An arginine stands out on the helical surface of this target, a carboxymuconolactone decarboxylase family protein from Bacteroidota, with a histidine and a pair of methionines just along the same helix. The binder laid against it is a three-helix miniprotein of 91 residues. All structures and effects described here come from a model's predictions, and real binding may behave differently.

Target sequence: MNNNSLQTFVDEAPEVQKAYAEFIKSLIADKGLDNKTKQLIYIGMKMIADDERAVKMHVLMAKNTGATRDEVKTTVLLGLSVIGMKAVSKYLPLVLESFDEN

Starting binder: NEDEEKEKIKKGFEALKEKVQELQDELIELASEDEENREEYEELWVELFEIVIDIDWALENIDDIDIEKAAIILAALFKDFIETIIKLKKQ

A model of the two together, with the target as the first chain:
């Protein structure tokens, strides 16, 4: 048996792989929240997942959809109640630097 | 004109997405050939999938943001892709 989990996914569930990509697109296109709100929530979720790259990228997208520096800051500060001090020791400087960079 | 510039940026996102997905295909092969580093190749594949998701975010919003902001996002996504390639070459 092949231990490559990615090849196993492609071989055993090709329709699920394709549907997963389309599922993600449908979440992105959902209109239940405006784009700014979706970006701020996504920053929070990716911070919880400890995904620095995604957090930095979505600070840029949040800024480009009209998020203020304070809105991004508050989004990260809410993480104190979820992941504790990592929200401020790691993510607060990371998001403010990303917001302030050009 | 602005429509032509937006179309060029959109094609930039699509071209980057294609390149990211090509590397994902290579990582699947590498994970099959090199058991010692299999988990690392699988982790890089997931990293690249997240970049694809972010490209899809940018493409969905392309009509709602101006060209300059779209170009900044494209450059940042390209940088993320290059950083993943650098991680791969350290293997």
């Amino acid at each position: 048996m092949n231990n490559n989990s990615l090849q196993t996914f492609v071989d055993e569930a090709p329709e699920v792989q394709k549907a997963y990509a389309e599922f993600i697109k449908s979440l992105i296109a959902d209109k239940g929240l405006d784009n700014k709100t979706k970006q701020l929530i996504y920053i929070g979720m990716k911070m919880i997942a400890d995904d620095e790259r995604a957090v930095k990228m979505h600070v840029l997208m949040a800024k480009n959809t009209g998020a203020t520096r304070d809105e991004v800051k508050t989004t990260v500060l809410l993480g104190l109640s979820v992941i504790g001090m990592k929200a401020v020791s790691k993510y607060l400087p990371l998001v403010l630097e990303s917001f302030d960079e050009n | 004109n602005e429509d032509e510039e937006k179309e060029k940026i959109k094609k930039g996102f699509e071209a980057l997405k294609e390149k990211v997905q090509e590397l994902q295909d290579e990582l699947i092969e590498l994970a099959s050939e090199d058991e010692e580093n299999r988990e690392e190749y699988e982790e890089l594949w997931v990293e690249l999938f997240e970049i694809v998701i972010d490209i899809d975010w940018a493409l969905e919003n392309i009509d709602d943001i101006d060209i300059e902001k779209a170009a900044i996002i494209l450059a940042a996504l390209f940088k993320d892709f290059i950083e993943t390639i650098i991680k791969l070459k350290k293997q």

The binder's second helix makes most of the contacts, running from the target's N-terminal segment past Y20 and I24 to H58 and N35. The first helix meets target N4, L6 and Q7, while the third lies along target R53, M57 and N64. Each mutant is made from the current lead and compared with it, beginning with the starting design.

L23F/W57I leaves predicted binding about where it was. Binder W57, on the second helix, spreads its indole across target I28, K38, Y42, H58 and M61. The smaller isoleucine keeps I28, Y42 and M61, which seems to be enough here, although binder D54 also stops packing against H58. Binder position 23 has no steady contact with the target in either form.

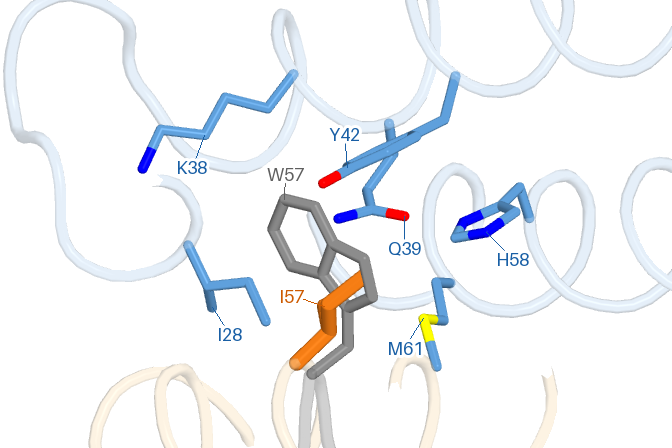
W57I among target I28, K38, Y42, H58 and M61, with the old side chain in gray, the new one in orange and target residues in blue. In every panel, a dashed line is a polar contact in that particular model; some don't hold up in repeat predictions, and the text doesn't count them.

E50D/D54N is predicted to weaken binding severely. In the lead, binder E50 forms a salt bridge with target K46, while D54 pairs with R53, hydrogen bonds to H58 and lies against M57. One substitution shortens an acid and the other removes a charge. The model cannot place this mutant with confidence, so there are no new contacts to read, and either change could be responsible.

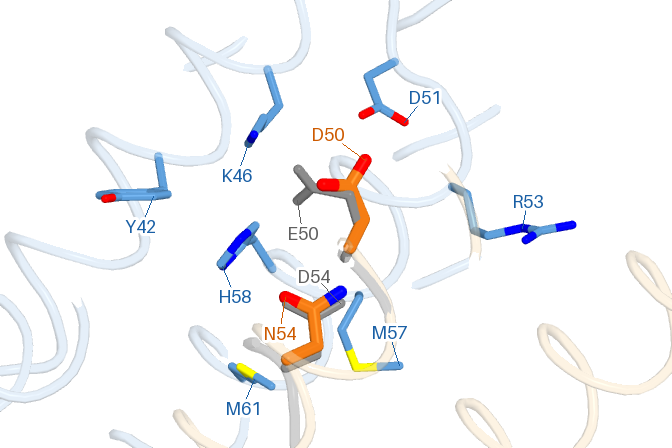
D54N and E50D with target K46, D51, R53, M57 and H58.

With I28L/W57M, the model sees no real change. Binder I28, on the first helix, rests on target L6 and Q7, and a leucine there shifts to V10. Methionine at binder 57 still reaches target I28, Y42 and H58. Binder S32 and E42 each lose a hydrogen bond to the N-terminal segment, but E42 finds the backbone of Q7, suggesting that this end of the site can rearrange at little cost.

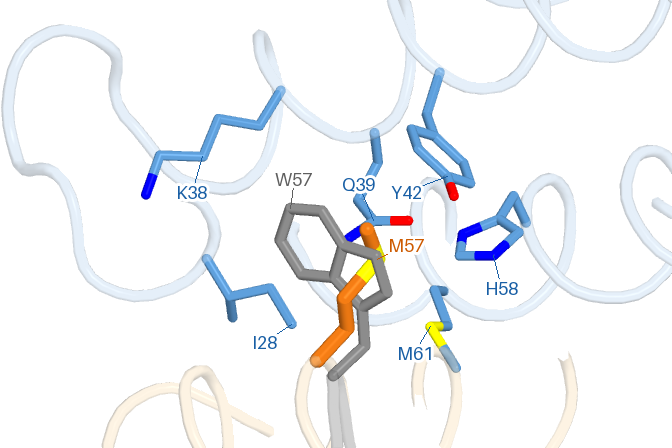
W57M beside target I28, Y42, H58 and M61.

K17R/N61T is about as likely to bind as the lead, by the model. Arginine at binder 17 keeps a positive charge near target K25, just as lysine did. Threonine at binder 61 gives up the hydrogen bond to target N35 but stays in contact with it, so that bond appears to be worth little.

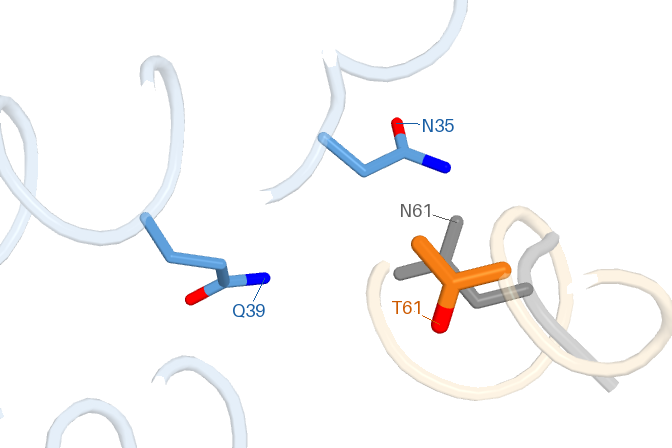
N61T next to target N35 and Q39.

S32N/E50S/W57T is also expected to make little difference. Binder N32 bonds to target Q7 as well as N4. Serine at binder 50 loses the K46 salt bridge, but it no longer holds an acid near target D51, and it hydrogen bonds to D51 and R53. Threonine at binder 57 retains only target M61. The polar gains may offset the lost packing, or none of these changes may count for much in this background.

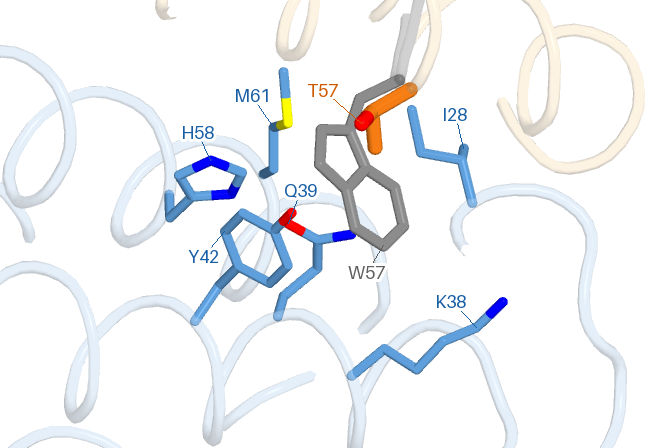
W57T with target I28, K38, Y42, H58 and M61.

I28Y/W57I is far less likely to bind, by the model, and yields no reliable complex. W57I was tolerated in this same lead alongside L23F, so suspicion falls on the tyrosine. Its ring may be too large for the space that binder I28 occupies against target L6 and Q7, though there is no structure dependable enough to confirm this.

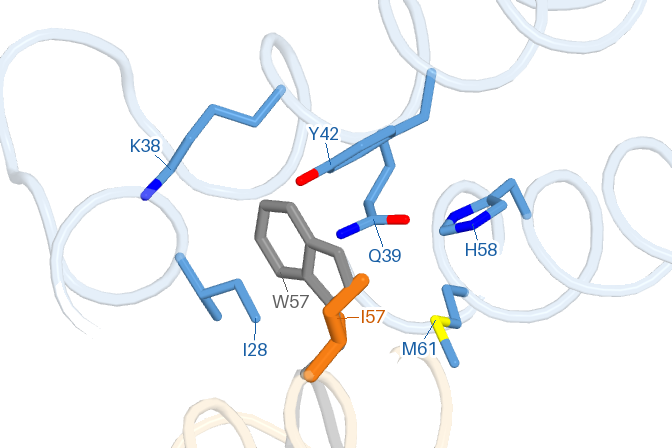
W57I and the surrounding target I28, K38, Y42, H58 and M61.

D56W/E60H is predicted to bind much more tightly, and becomes the current lead. Binder D56 touched only target K25, whereas tryptophan covers A21, I24 and K25, a largely nonpolar stretch well suited to a broad ring. One turn along, H60 keeps the glutamate's packing on target I28 and A29 and adds hydrogen bonds to the I28 backbone and to N35. Binder F49 now reaches target I24 too, and K17 is no longer close to K25. Both the added burial and the new bonds plausibly contribute, but their shares cannot be separated.

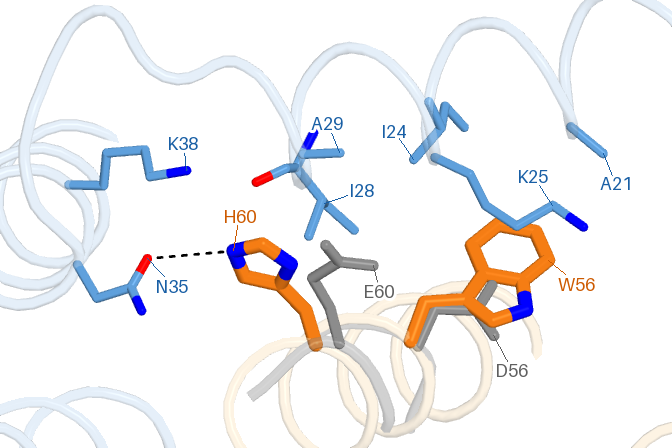
E60H and D56W along target A21, I24, K25, I28, A29 and N35.

L23F/W57I, made in this lead, is expected to hurt. Binder F23 again has no steady contact, and I57 again lets go of target K38 and H58, with D54 losing its packing on H58. This time, recent gains go as well: binder F49 leaves target I24, and H60 loses its bond to the target I28 backbone. The same pair was neutral in the starting design, so the W57 indole may matter more once it has W56 and H60 to support.

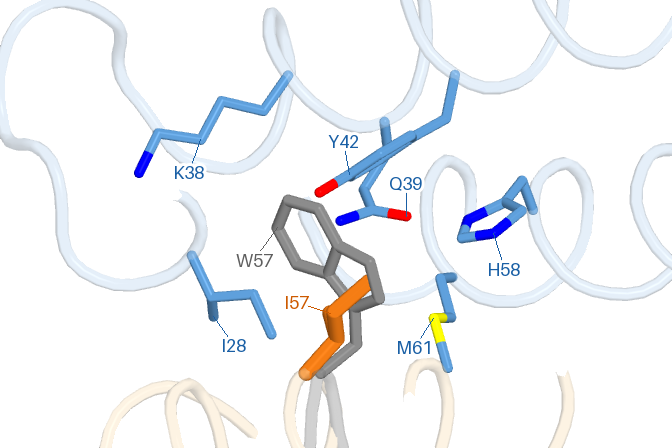
W57I facing target I28, K38, Y42, H58 and M61.

For A31L/D54V/W56F, the prediction is much weaker binding, with no trustworthy placement on the target. Leucine adds bulk where binder A31 meets target N4, and phenylalanine shrinks the ring lying on A21, I24 and K25. Valine at binder 54 can offer neither a charge to target R53 nor a hydrogen bond to H58. As with D54N, a failure to dock accompanies the loss of this aspartate, but the other substitutions could share the blame.

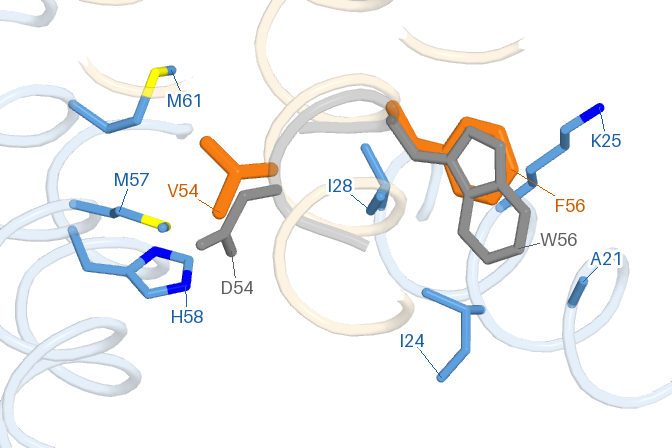
D54V and W56F with target A21, I24, K25, M57 and H58.

S32N/E42Q/D80H is predicted to weaken binding. Binder N32 bonds to target N2, N4 and Q7, and Q42 trades the glutamate's bond to the S5 backbone for one to N4. On the third helix, H80 still hydrogen bonds to target R53 but cannot form the aspartate's salt bridge, and binder A76 comes off M57. Removing the acids may cost more than the neutral bonds return, although the contacts do not single out a cause.

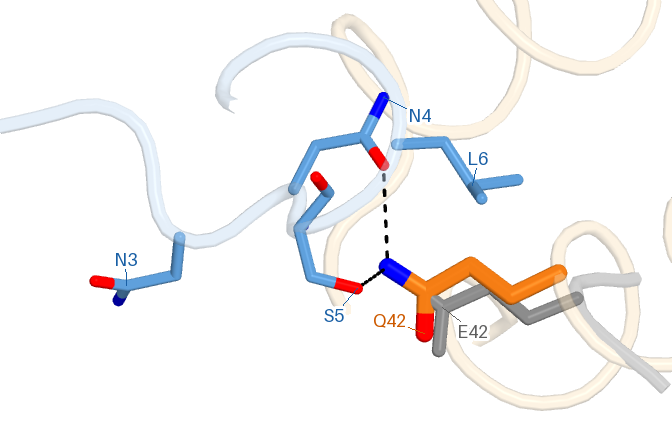
E42Q beside target N3, N4, S5 and L6.

S32N/N61L/I72S is expected to help, and takes over as the current lead. Binder N61 only hydrogen bonded to target N35, whereas leucine packs against target N35, M61 and T65, extending the nonpolar contact along the second helix. Binder N32 adds a bond to target Q7, S72 just grazes L60 and N64, and R38 picks up N3 as A31 eases away from N4. The leucine is an attractive explanation, since S32N has appeared before without a net gain, but it is not tested alone.

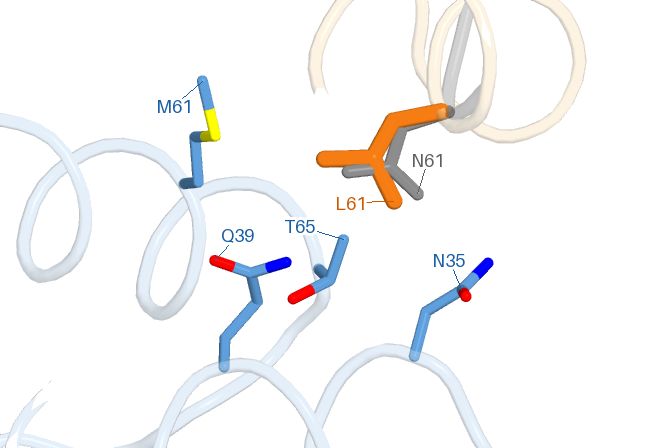
N61L among target N35, Q39, M61 and T65.

I51R/L61M makes binding less likely, by the model. Binder I51 lay against target R53, and an arginine there gains a salt bridge to D51 at the price of putting its own positive charge beside R53. That target arginine picks up binder E47 and T84 and loses D54. Methionine at binder 61 keeps target M61 and T65 but drops N35, and binder F49 slips off I24. Charge repulsion and poorer packing are both credible causes.

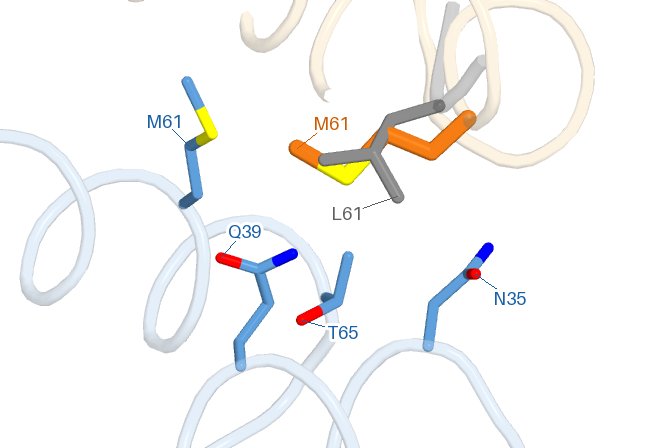
L61M with target N35, Q39, M61 and T65.

A31M/W57I/D80N is predicted to bind more weakly. Binder M31 reaches target N4 and L6, which the alanine hardly could, while I57 once more gives up K38 and H58. Asparagine at binder 80 replaces the salt bridge to target R53 with a backbone hydrogen bond, and R53 pairs with binder E47 and E83 instead. Because that charge finds new partners, the missing indole is the likelier source of the loss.

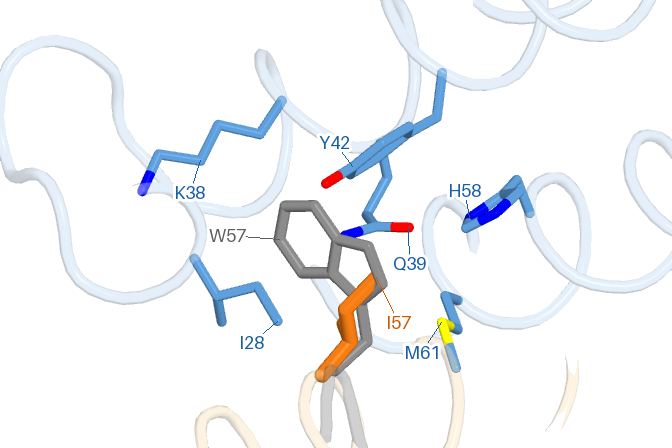
W57I set against target I28, K38, Y42, H58 and M61.

E50D/D80N is expected to hurt as well. The shorter acid at binder 50 no longer reaches target K46 yet remains near D51, keeping the repulsion without the attraction. This differs from the serine tolerated earlier, which shed both. With N80, target R53 again turns to binder E47, E83 and T84, and here it leaves both I51 and the salt bridge with D54.

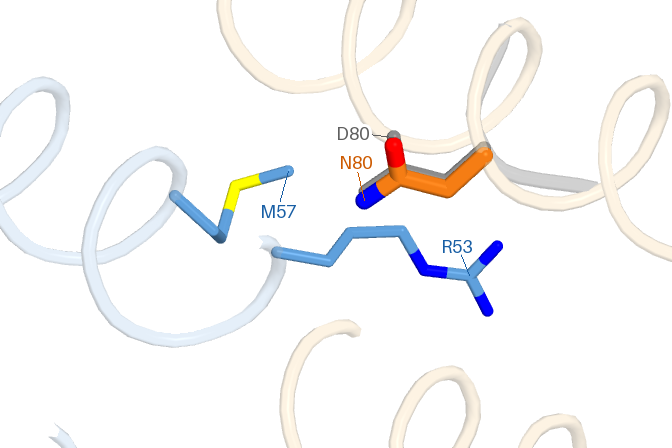
D80N near target R53 and M57.

I28Q/D54A/L77N is predicted to weaken binding sharply. Alanine at binder 54 still touches target M57 but has nothing to offer R53 or H58. Binder Q28 exchanges packing on target L6 and Q7 for a hydrogen bond to Q7, and N77 puts an amide against M57 where a leucine had been. Each change plausibly worsens the match to its surroundings, so the loss may be cumulative.

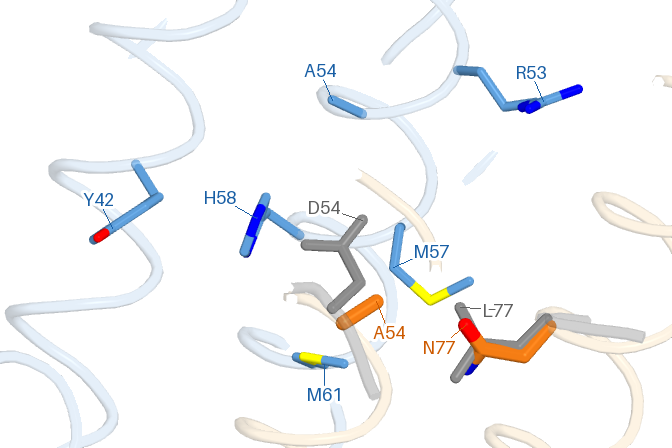
D54A and L77N with target R53, M57, H58 and M61.

The model likewise finds I28T/D54A/D80T far less likely to bind. Binder T28 keeps target Q7 and makes a backbone bond to N4, but loses L6. Binder A54 again lacks the bond to target H58, and with T80 neither of the original acids remains to pair with R53. Binder E47 steps in, apparently without making up the difference, and F49 loses target I24.

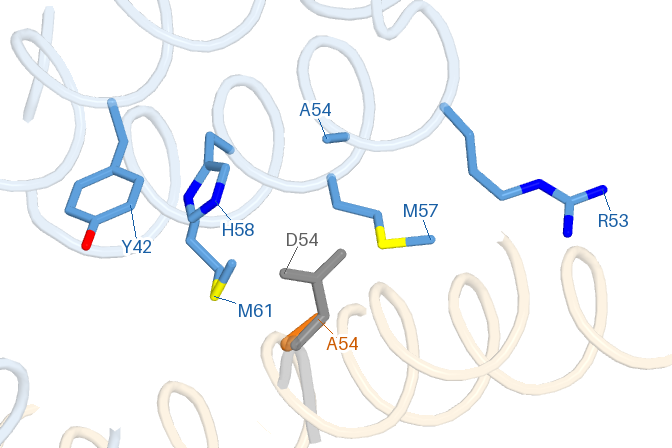
D54A beside target Y42, R53, M57 and H58.

F49Y/D54E/K69Y is expected to hurt badly. Glutamate at binder 54 keeps the charge, the packing on target M57 and the bond to H58, yet loses the R53 salt bridge. Binder Y49 holds target Y20 but not I24, Y69 loses the lysine's backbone bond to N64, and K87 ends up near the like charge of R53. These modest changes do not fully explain so large a drop. Still, every replacement of D54 has come with a severe predicted loss, hinting that its length matters along with its chemistry.

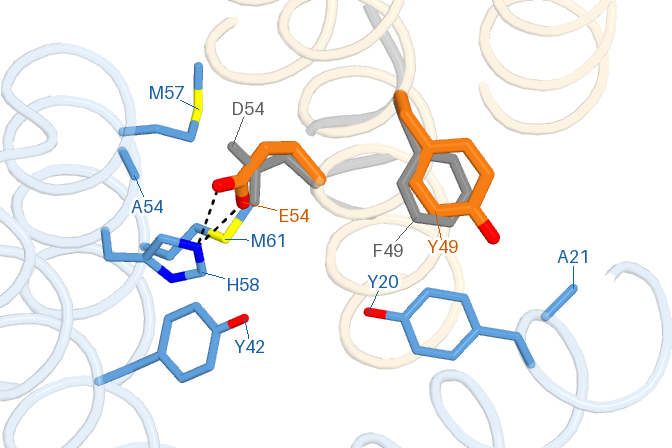
D54E and F49Y with target Y20, A21, M57 and H58.

D80N/L88V has essentially no predicted effect. Binder 88 makes no steady contact before or after, and N80 brings the familiar rearrangement, with target R53 engaging binder E47, E83 and T84. The R53 salt bridges to both D80 and D54 disappear at no evident cost, so the apparent importance of D54 probably rests more on its fit against target M57 and H58. The result also points to the companions of D80N, E50D in particular, as the cause of the earlier losses.

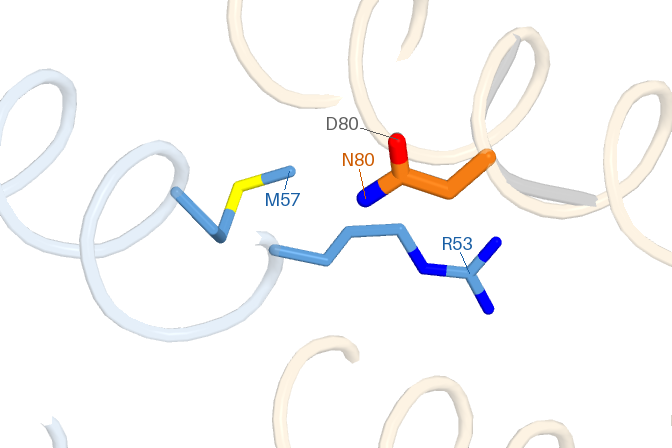
D80N alongside target R53 and M57.

W57I/F81V is predicted to bind more weakly. Binder 81 has no steady target contact, though a smaller residue there could affect the binder's own packing. Binder I57 loses target K38 and H58, while F49 comes off I24 and D54 stops packing on H58. This closely echoes L23F/W57I in the previous lead, supporting the idea that the tryptophan steadies its neighbors.

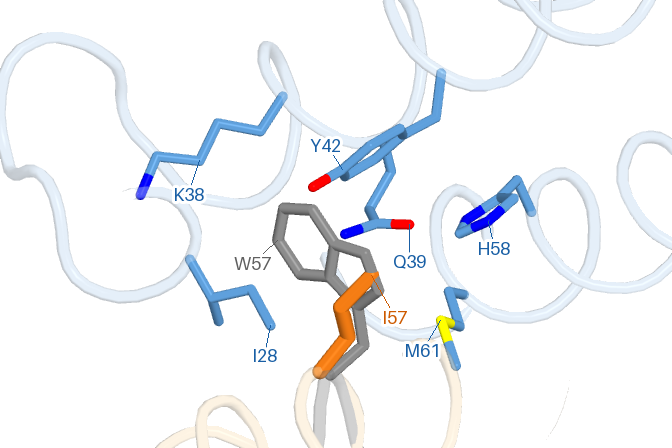
W57I amid target I28, K38, Y42, H58 and M61.

The best design overall carries S32N/D56W/E60H/N61L/I72S. It is predicted to bind much more tightly than the starting binder, and the model is confident of its interface.

Final binder: NEDEEKEKIKKGFEALKEKVQELQDELIELANEDEENREEYEELWVELFEIVIDIWWALHLIDDIDIEKAASILAALFKDFIETIIKLKKQ

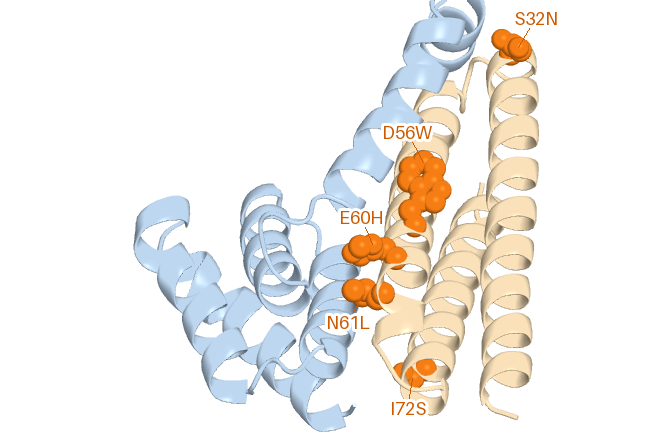
The whole final complex, with the target in pale blue, the binder in pale orange and side chains that differ from the start as orange spheres.

The predictions favor a binder whose second helix carries the interface, with large side chains on the target's nonpolar patches and a short acid near its histidine. That means aspartate at binder 54 against target M57 and H58, tryptophan at 56 over target A21, I24 and K25, and tryptophan at 57 spanning target I28, K38, Y42, H58 and M61. Histidine at binder 60 suits the target I28 backbone and N35, and leucine at 61 suits target N35, M61 and T65. Around these, the preferred design keeps binder F49 on target Y20 and I24, an aliphatic residue at 28 by the N-terminal segment, and L77 on target M57. Target R53 appears to accept more than one arrangement of nearby acids.

The model disfavors mutants that replace binder D54, even with glutamate, or that shrink W57 once W56 and H60 are present. It also argues against tyrosine or polar residues at binder 28, an aspartate at 50 that lies near target D51 without reaching K46, and a positive charge at 51 beside target R53. Since every mutant combines substitutions, these preferences are inferences, firmest at binder 54 and 57, where the pattern recurs with different companions.